Side-chain substitutions in a nanobody against a Bacillota conserved domain protein

The target was a conserved domain protein from Bacillota, possibly a single domain of it: MAFSYNKLWKLLIDKKMMKKDLMAKTNLTSTTMAKMSKDLPVSMDVLARICKALDVNIGDIVDYVDDETPTI

The starting binder was a 120-residue nanobody (VHH): QVQLQESGGGLVQAGGSLRLSCAASGSVSELILADWDRQAPGKQRELVATITIKGVAFYADSVKGRFTISRDNAKNTVYLQMNSLKPEDTAVYYCNADIEDRDGELGDYWGQGTQVTVSS

The predicted pose of the binder on its target:
């Protein structure tokens, strides 16, 4: 089970926003930002803060990606 | 302590090329996501390119096809190859990265910037 925040990074660059700008708008920590950089899960509260700050929905910042394992 | 240091800036003619480097040093275990930002005179600092831990790259529309971000994880270094430079690319370029230190602590770090000047 895996996540991808590629949409978030794309959205920031399209908005010409740095990660520090998002952190200032959301009060998220460097640790939380780094978790998303490693495609690790974060709380729904974190996702909601990002959605509010960027005026988007959760599906615009994170995807579920199916881990394909050929030998399973 | 972790530090980021940019290098490779300078003066170049329009149409020319430069390669910027951003090296992480100190207590570095892993370079995670890295960005290049820039700030032109009188403008707000803007994100130019991003590379994920898996090597997926994103670019601002103004630099697509001309700039390439890459990484060398063995050297904890990120590069920005800038081709077909325009006067509009004149700015201070900053490196930003998420880094895991040797204690397992995750942090966000910035360099001090390197000047790129493109003359016509």
């Amino acid at each position: 089970m895996a996540f991808s925040y590629n949409k978030l990074w794309k959205l920031l660059i399209d908005k010409k926003m740095m990660k520090k700008d998002l952190m200032a708008k959301t009060n998220l920590t460097s640790t939380t930002m780094a978790k998303m950089s490693k495609d690790l899960p974060v709380s729904m509260d974190v996702l909601a803060r990002i959605c509010k700050a960027l005026d988007v929905n959760i599906g615009d910042i994170v995807d579920y990606v199916d881990d394909e394992t050929p030998t399973i | 302590q972790v530090q980021l240091q940019e290098s490779g800036g300078g003066l170049v003619q329009a149409g020319g090329s430069l390669r910027l480097s951003c090296a992480a040093s100190g207590s570095v275990s892993e370079l995670i996501l890295a960005d290049w930002d820039r700030q032109a005179p009188g403008k707000q600092r803007e994100l130019v390119a991003t590379i994920t831990i898996k090597g997926v790259a994103f670019y601002a529309d103004s630099v697509k096809g001309r700039f390439t971000i890459s990484r060398d994880n063995a050297k904890n270094t990120v590069y920005l190859q800038m081709n077909s430079l325009k006067p509009e690319d004149t700015a201070v370029y900053y490196c930003n990265a998420d880094i895991e230190d040797r204690d397992g602590e995750l942090g966000d770090y910035w360099g001090q910037g390197t000047q790129v000047t493109v003359s016509s």

The site was a mostly helical, lysine-rich surface of the target. Target W9 and I13 offered a hydrophobic patch, met by binder L33 in CDR1, F58 in CDR2 and framework L47. Target K19 formed salt bridges with binder D35, D98 and D108, and target K38 with binder E30 and E100. Numbering runs sequentially along each chain, without an antibody scheme.

All structures and binding effects described here were computed, not measured. Each variant was built on the baseline, the best design up to that point, and compared with it.

When T52K+D98V was applied, predicted binding weakened greatly, and no reliable complex emerged. In CDR3, D98 had formed a salt bridge with target K19 and a hydrogen bond to target S37, neither of which a valine side chain can make. T52 in CDR2 had only grazed target N6 and W9. Losing the acid while adding a lysine near a basic surface was a plausible cause, though the two effects could not be separated.

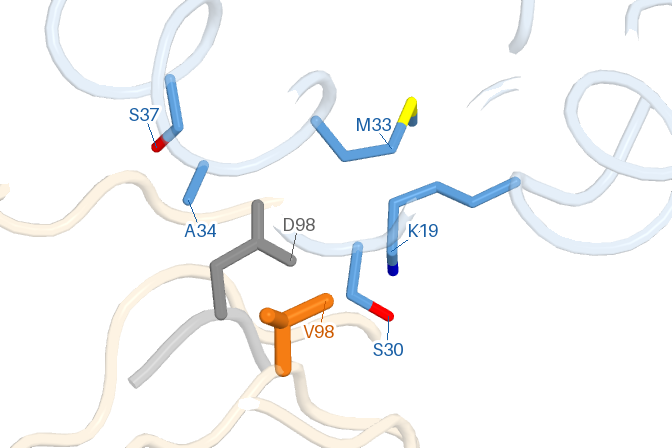
D98V is shown with target K19, A34 and S37, with the old side chain gray, the new one orange and target residues blue. Here and below, any dashes link polar atoms that lie close in one sampled model; the text goes by what most predictions agree on, which may be fewer bonds.

The binder was changed by I32Y+L33Q, and a severe impairment was predicted, again without a dependable binding mode. In CDR1, I32 had rested against target S37 and K38, and L33 against target W9, K19 and S37. Extra bulk at 32 or a polar amide at 33 could have spoiled this close fit.

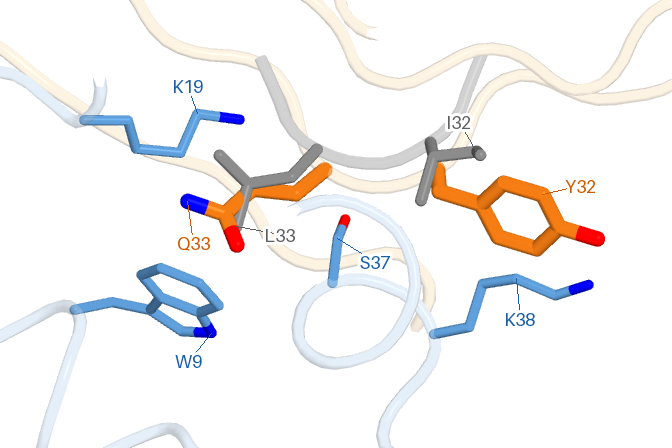
I32Y and L33Q are shown with target W9, K19, S37 and K38.

E100I likely disfavored complex formation. The CDR3 glutamate had formed a salt bridge with target K38, whereas isoleucine only brushed that lysine. As the sole substitution, it suggested that the charge pair was worth keeping.

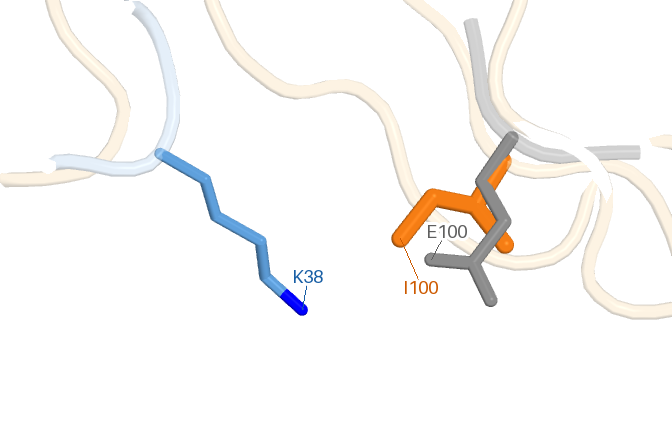
E100I is shown with target K38.

With V56I+G107P in place, the binder was predicted to underperform the baseline. CDR2 position 56 stayed in marginal contact with target N6, and CDR3 position 107 had no lasting contact before or after. However, binder N96 lost its hydrogen bond to target K19, and binder D108 its salt bridge. Proline restricts the backbone and may have shifted the loop carrying both.

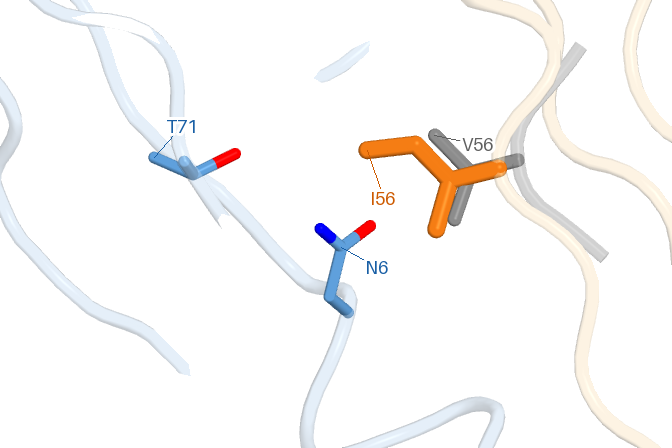
V56I is shown with target N6 and T71.

There was reason to expect that L33S+F58T made binding much weaker, and the complex could not be modelled with confidence. Both binder residues had lain against target W9, with F58 also reaching target N6, K10 and I13. Two small polar side chains presumably left this patch poorly covered.

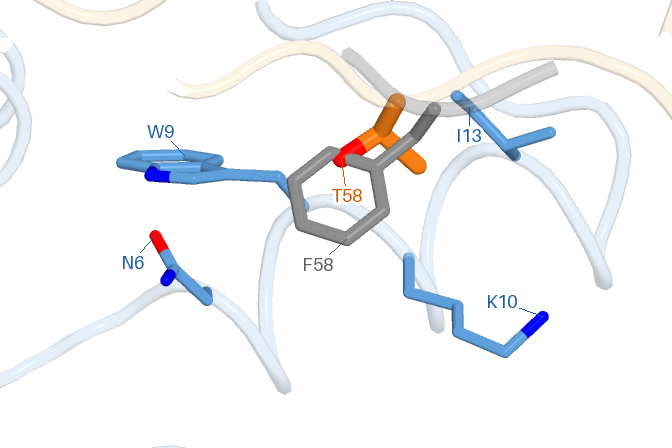
F58T is shown with target N6, W9, K10 and I13.

When T50S+F58L was applied, modelled binding weakened. Leucine at 58 kept target W9 but gave up target N6, K10 and I13. CDR2 position 50 lost its faint contact with target W9, and the hydrogen bond from binder N96 to target K19 disappeared. Leucine may have lacked the breadth of the aromatic ring, although T50S could have contributed.

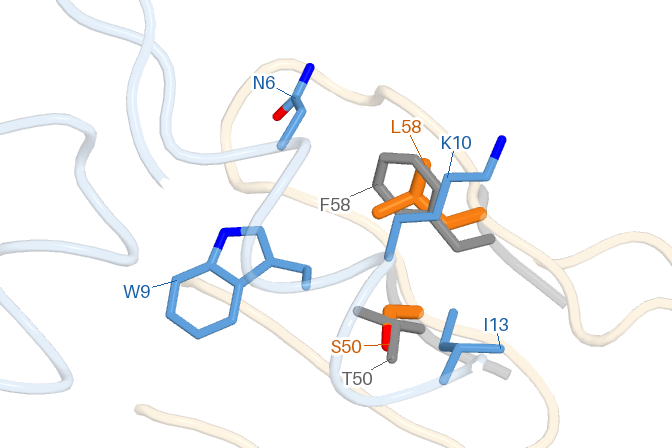
T50S and F58L are shown with target N6, W9, K10 and I13.

The binder was changed by I32L, and predicted binding was enhanced. Isoleucine had contacted target S37 and K38, while leucine lay against K38 alone, so the contacts did not explain the gain. Moving the branch point away from the backbone may have suited CDR1 better. This variant became the baseline.

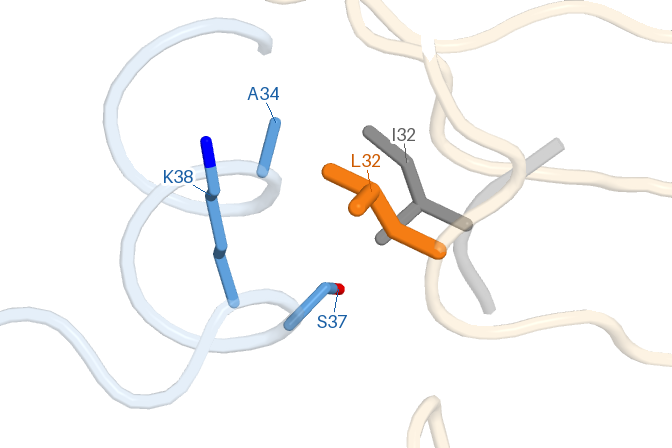
I32L is shown with target A34, S37 and K38.

D35R likely disfavored complex formation. In this baseline the CDR1 aspartate made only slight contact with target K19. Arginine pressed against that lysine and brought two positive charges together, and their repulsion probably outweighed the added contact.

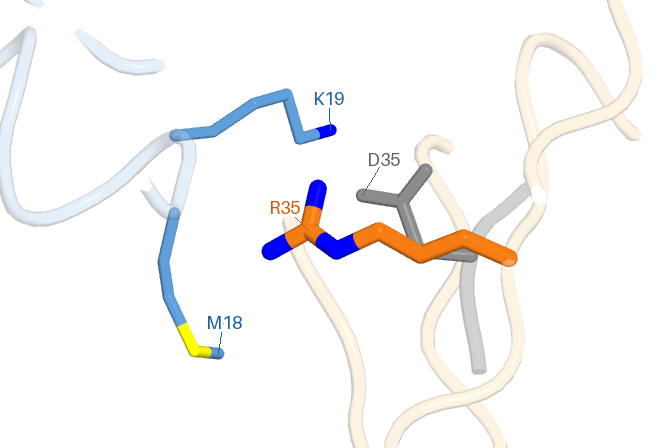
D35R is shown with target M18 and K19.

With I53Y+D98W in place, the binder roughly matched the baseline in predicted binding. In CDR2, I53 had skimmed target S37, K38 and D39; tyrosine settled against them and hydrogen-bonded to D39 and the K38 backbone. Tryptophan at 98 added contact with target W9 and M33 but gave up the aspartate's bonds to target K19 and S37. Binder D35 gained a salt bridge to that lysine as binder D108 lost one, and binder L33 and F58 each shed some contact. Gains and losses apparently cancelled, and the baseline stayed.

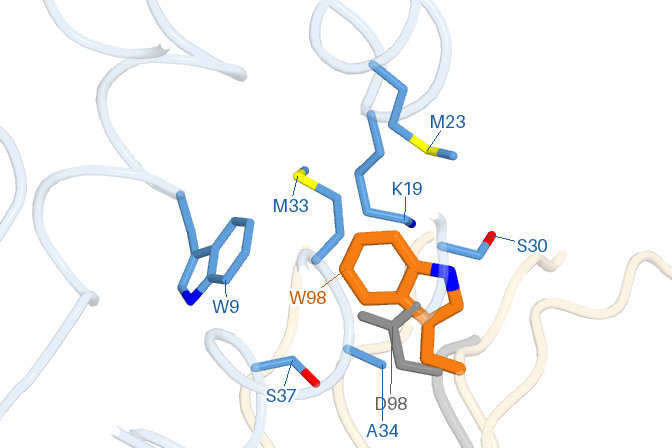
D98W is shown with target W9, K19, M33, A34 and S37.

There was reason to expect that L33Y+T50Y made binding far weaker, with no credible docked arrangement. Binder L33 already lay against target W9, K19 and S37, and binder T50 sat at the fringe of target W9 and I13. Two large rings may have overcrowded the space around the tryptophan.

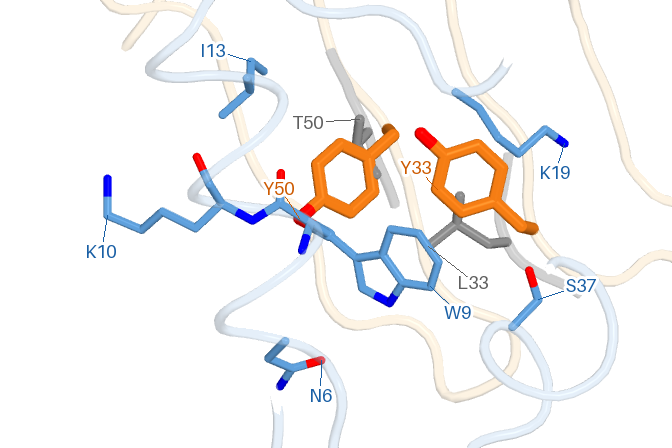
L33Y and T50Y are shown with target W9, I13, K19 and S37.

When S29R+I53R was applied, predicted binding strengthened. Arginine at 53 replaced a glancing contact with a salt bridge to target D39, and it lay along target K38 and hydrogen-bonded to its backbone. Here a positive charge had an acidic partner. CDR1 position 29 made no sustained contact in either form, so R53 offered the more visible explanation, but neither substitution was tested alone. Both entered the baseline.

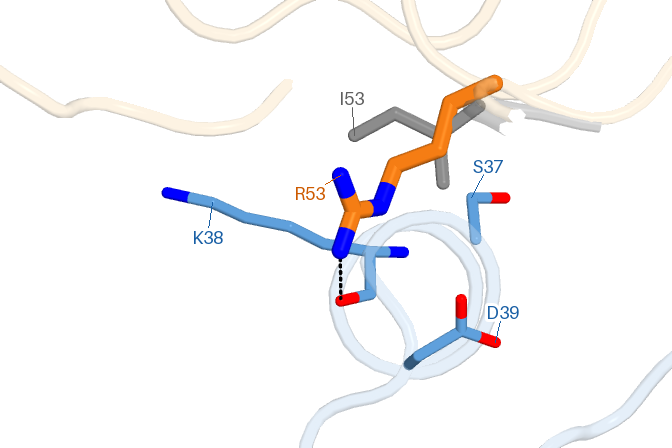
I53R is shown with target S37, K38 and D39.

The binder was changed by R102L+D108E, both in CDR3, and an enhancement was predicted. Position 102 had no persistent target contact before or after, and position 108 kept its salt bridge with target K19, so the contacts left the gain unexplained. The longer acid may have reached the lysine more comfortably, or removing a positive charge may have helped near a basic target. Both were carried forward.

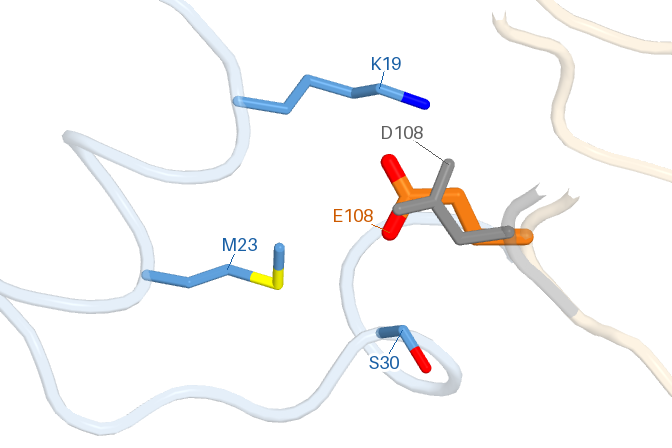
D108E is shown with target K19, M23 and S30.

F58T, this time alone, likely disfavored complex formation. Phenylalanine had covered target N6, W9 and K10, whereas threonine met target K10 and I13 and left the tryptophan. Together with the leucine variant, this suggested a preference for a broad ring. The loss was milder than with L33S+F58T, hinting that L33S had been costly, although the baselines differed.

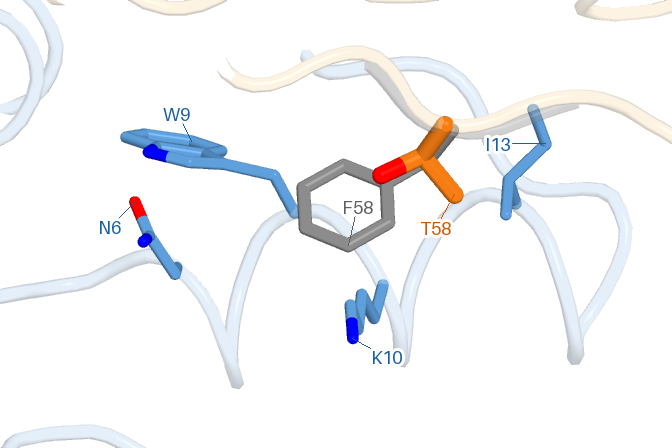
F58T is shown with target N6, W9, K10 and I13.

With L33P in place, the binder was predicted to fall far below the baseline, and its placement on the target became uncertain. Proline lacks leucine's reach toward target W9, K19 and S37, and it also constrains the backbone. A change at binder position 33 was thus enough by itself to undo the modelled interface.

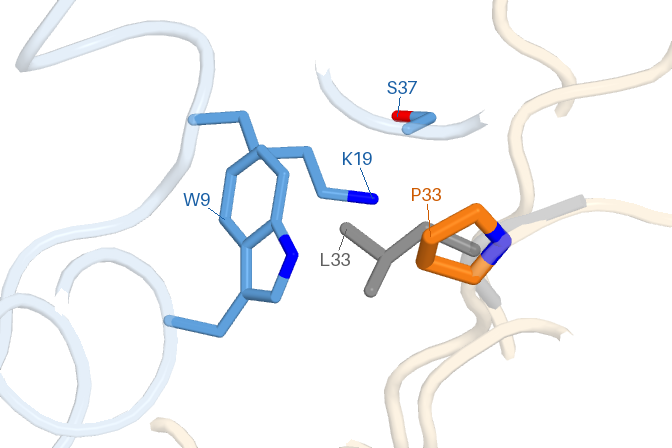
L33P is shown with target W9, K19 and S37.

There was reason to expect that G107E made binding neither stronger nor weaker. Glycine had only grazed target A34. Glutamate hydrogen-bonded to target S30, and the backbone of binder L106 gained a hydrogen bond to target T31. Such bonds may do little more than replace bonds to water, and the substitution was not kept.

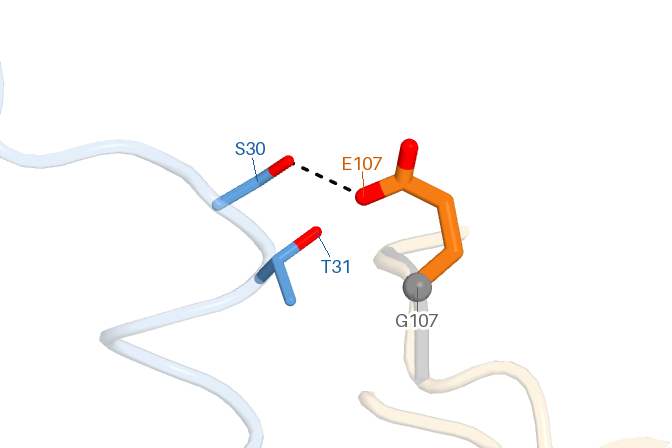
G107E is shown with target S30 and T31.

When L33E+E100D was applied, predicted binding weakened sharply, although the contacts looked favorable. E33 retained the leucine's partners and added a salt bridge with target K19 and a backbone hydrogen bond to target S37. D100 still paired with target K38, and binder F58 regained target I13. The cost of burying a charge beside target W9 could explain the result, in keeping with the poor showing of every variant that replaced L33, but the shorter acid at 100 may have shared the blame.

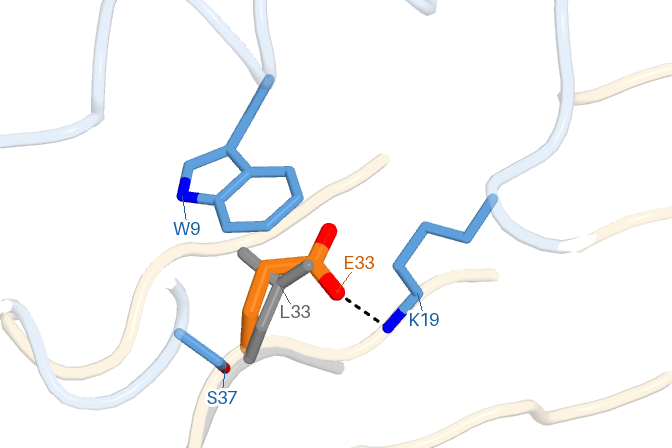
L33E is shown with target W9, K19 and S37.

The binder was changed by Y59N+D98H, and predicted binding was impaired. CDR2 position 59 remained at the edge of target I13. Histidine at 98 kept the hydrogen bond to target S37 and added contact with target M33, but lost the salt bridge to target K19. Binder D35 paired with that lysine and binder F58 reached target I13, apparently without making up the difference. The missing acid was a plausible cause, though Y59N was not tested separately.

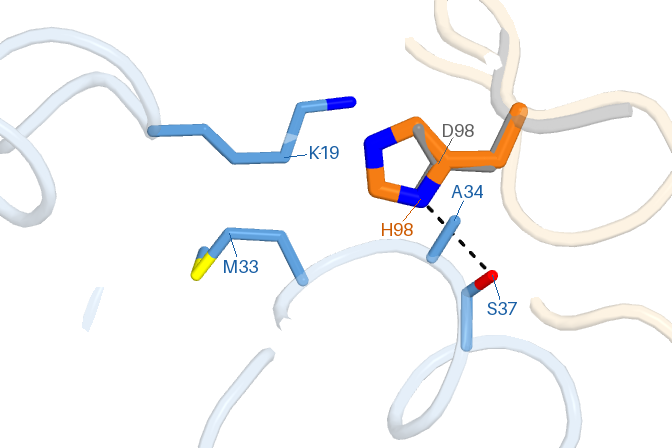
D98H is shown with target K19, M33, A34 and S37.

The best design overall carried S29R+I32L+I53R+R102L+D108E. It was predicted to bind far better than the starting nanobody, with a confidently modelled interface.

Its sequence was: QVQLQESGGGLVQAGGSLRLSCAASGSVRELLLADWDRQAPGKQRELVATITRKGVAFYADSVKGRFTISRDNAKNTVYLQMNSLKPEDTAVYYCNADIEDLDGELGEYWGQGTQVTVSS

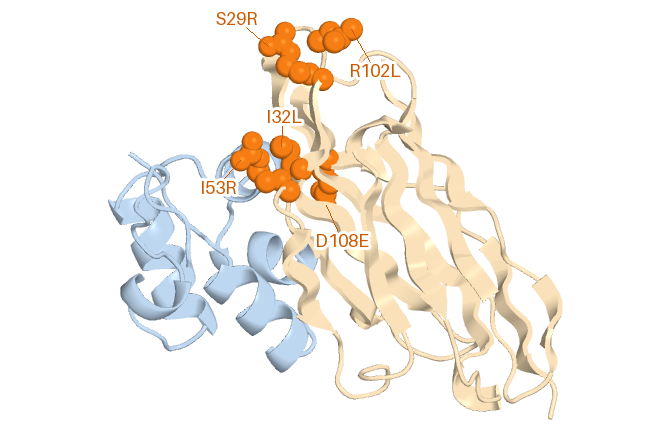
The whole final complex is shown with the target pale blue, the binder pale orange and the side chains that differ from the start as orange spheres.

Taken together, the predictions favored a hydrophobic core around target W9, with leucine at binder position 33 and phenylalanine at 58. Around it they favored acids facing the target's lysines: binder D98 and E108 at K19, supported by a hydrogen bond from binder N96, and binder E100 at K38. Loss of the acid at 98 was tolerated only when tryptophan arrived together with I53Y. Beside target K38, leucine was preferred to isoleucine at binder position 32. Arginine at 53 belonged to a favored pair of substitutions, although the final model showed only its contact with target K38 and not the salt bridge to D39.

The predictions argued against replacing binder L33, shrinking F58, removing the acid at 100 or placing a positive charge against target K19, and less firmly against proline at 107. Extra hydrogen bonds and salt bridges did not by themselves ensure better predicted binding.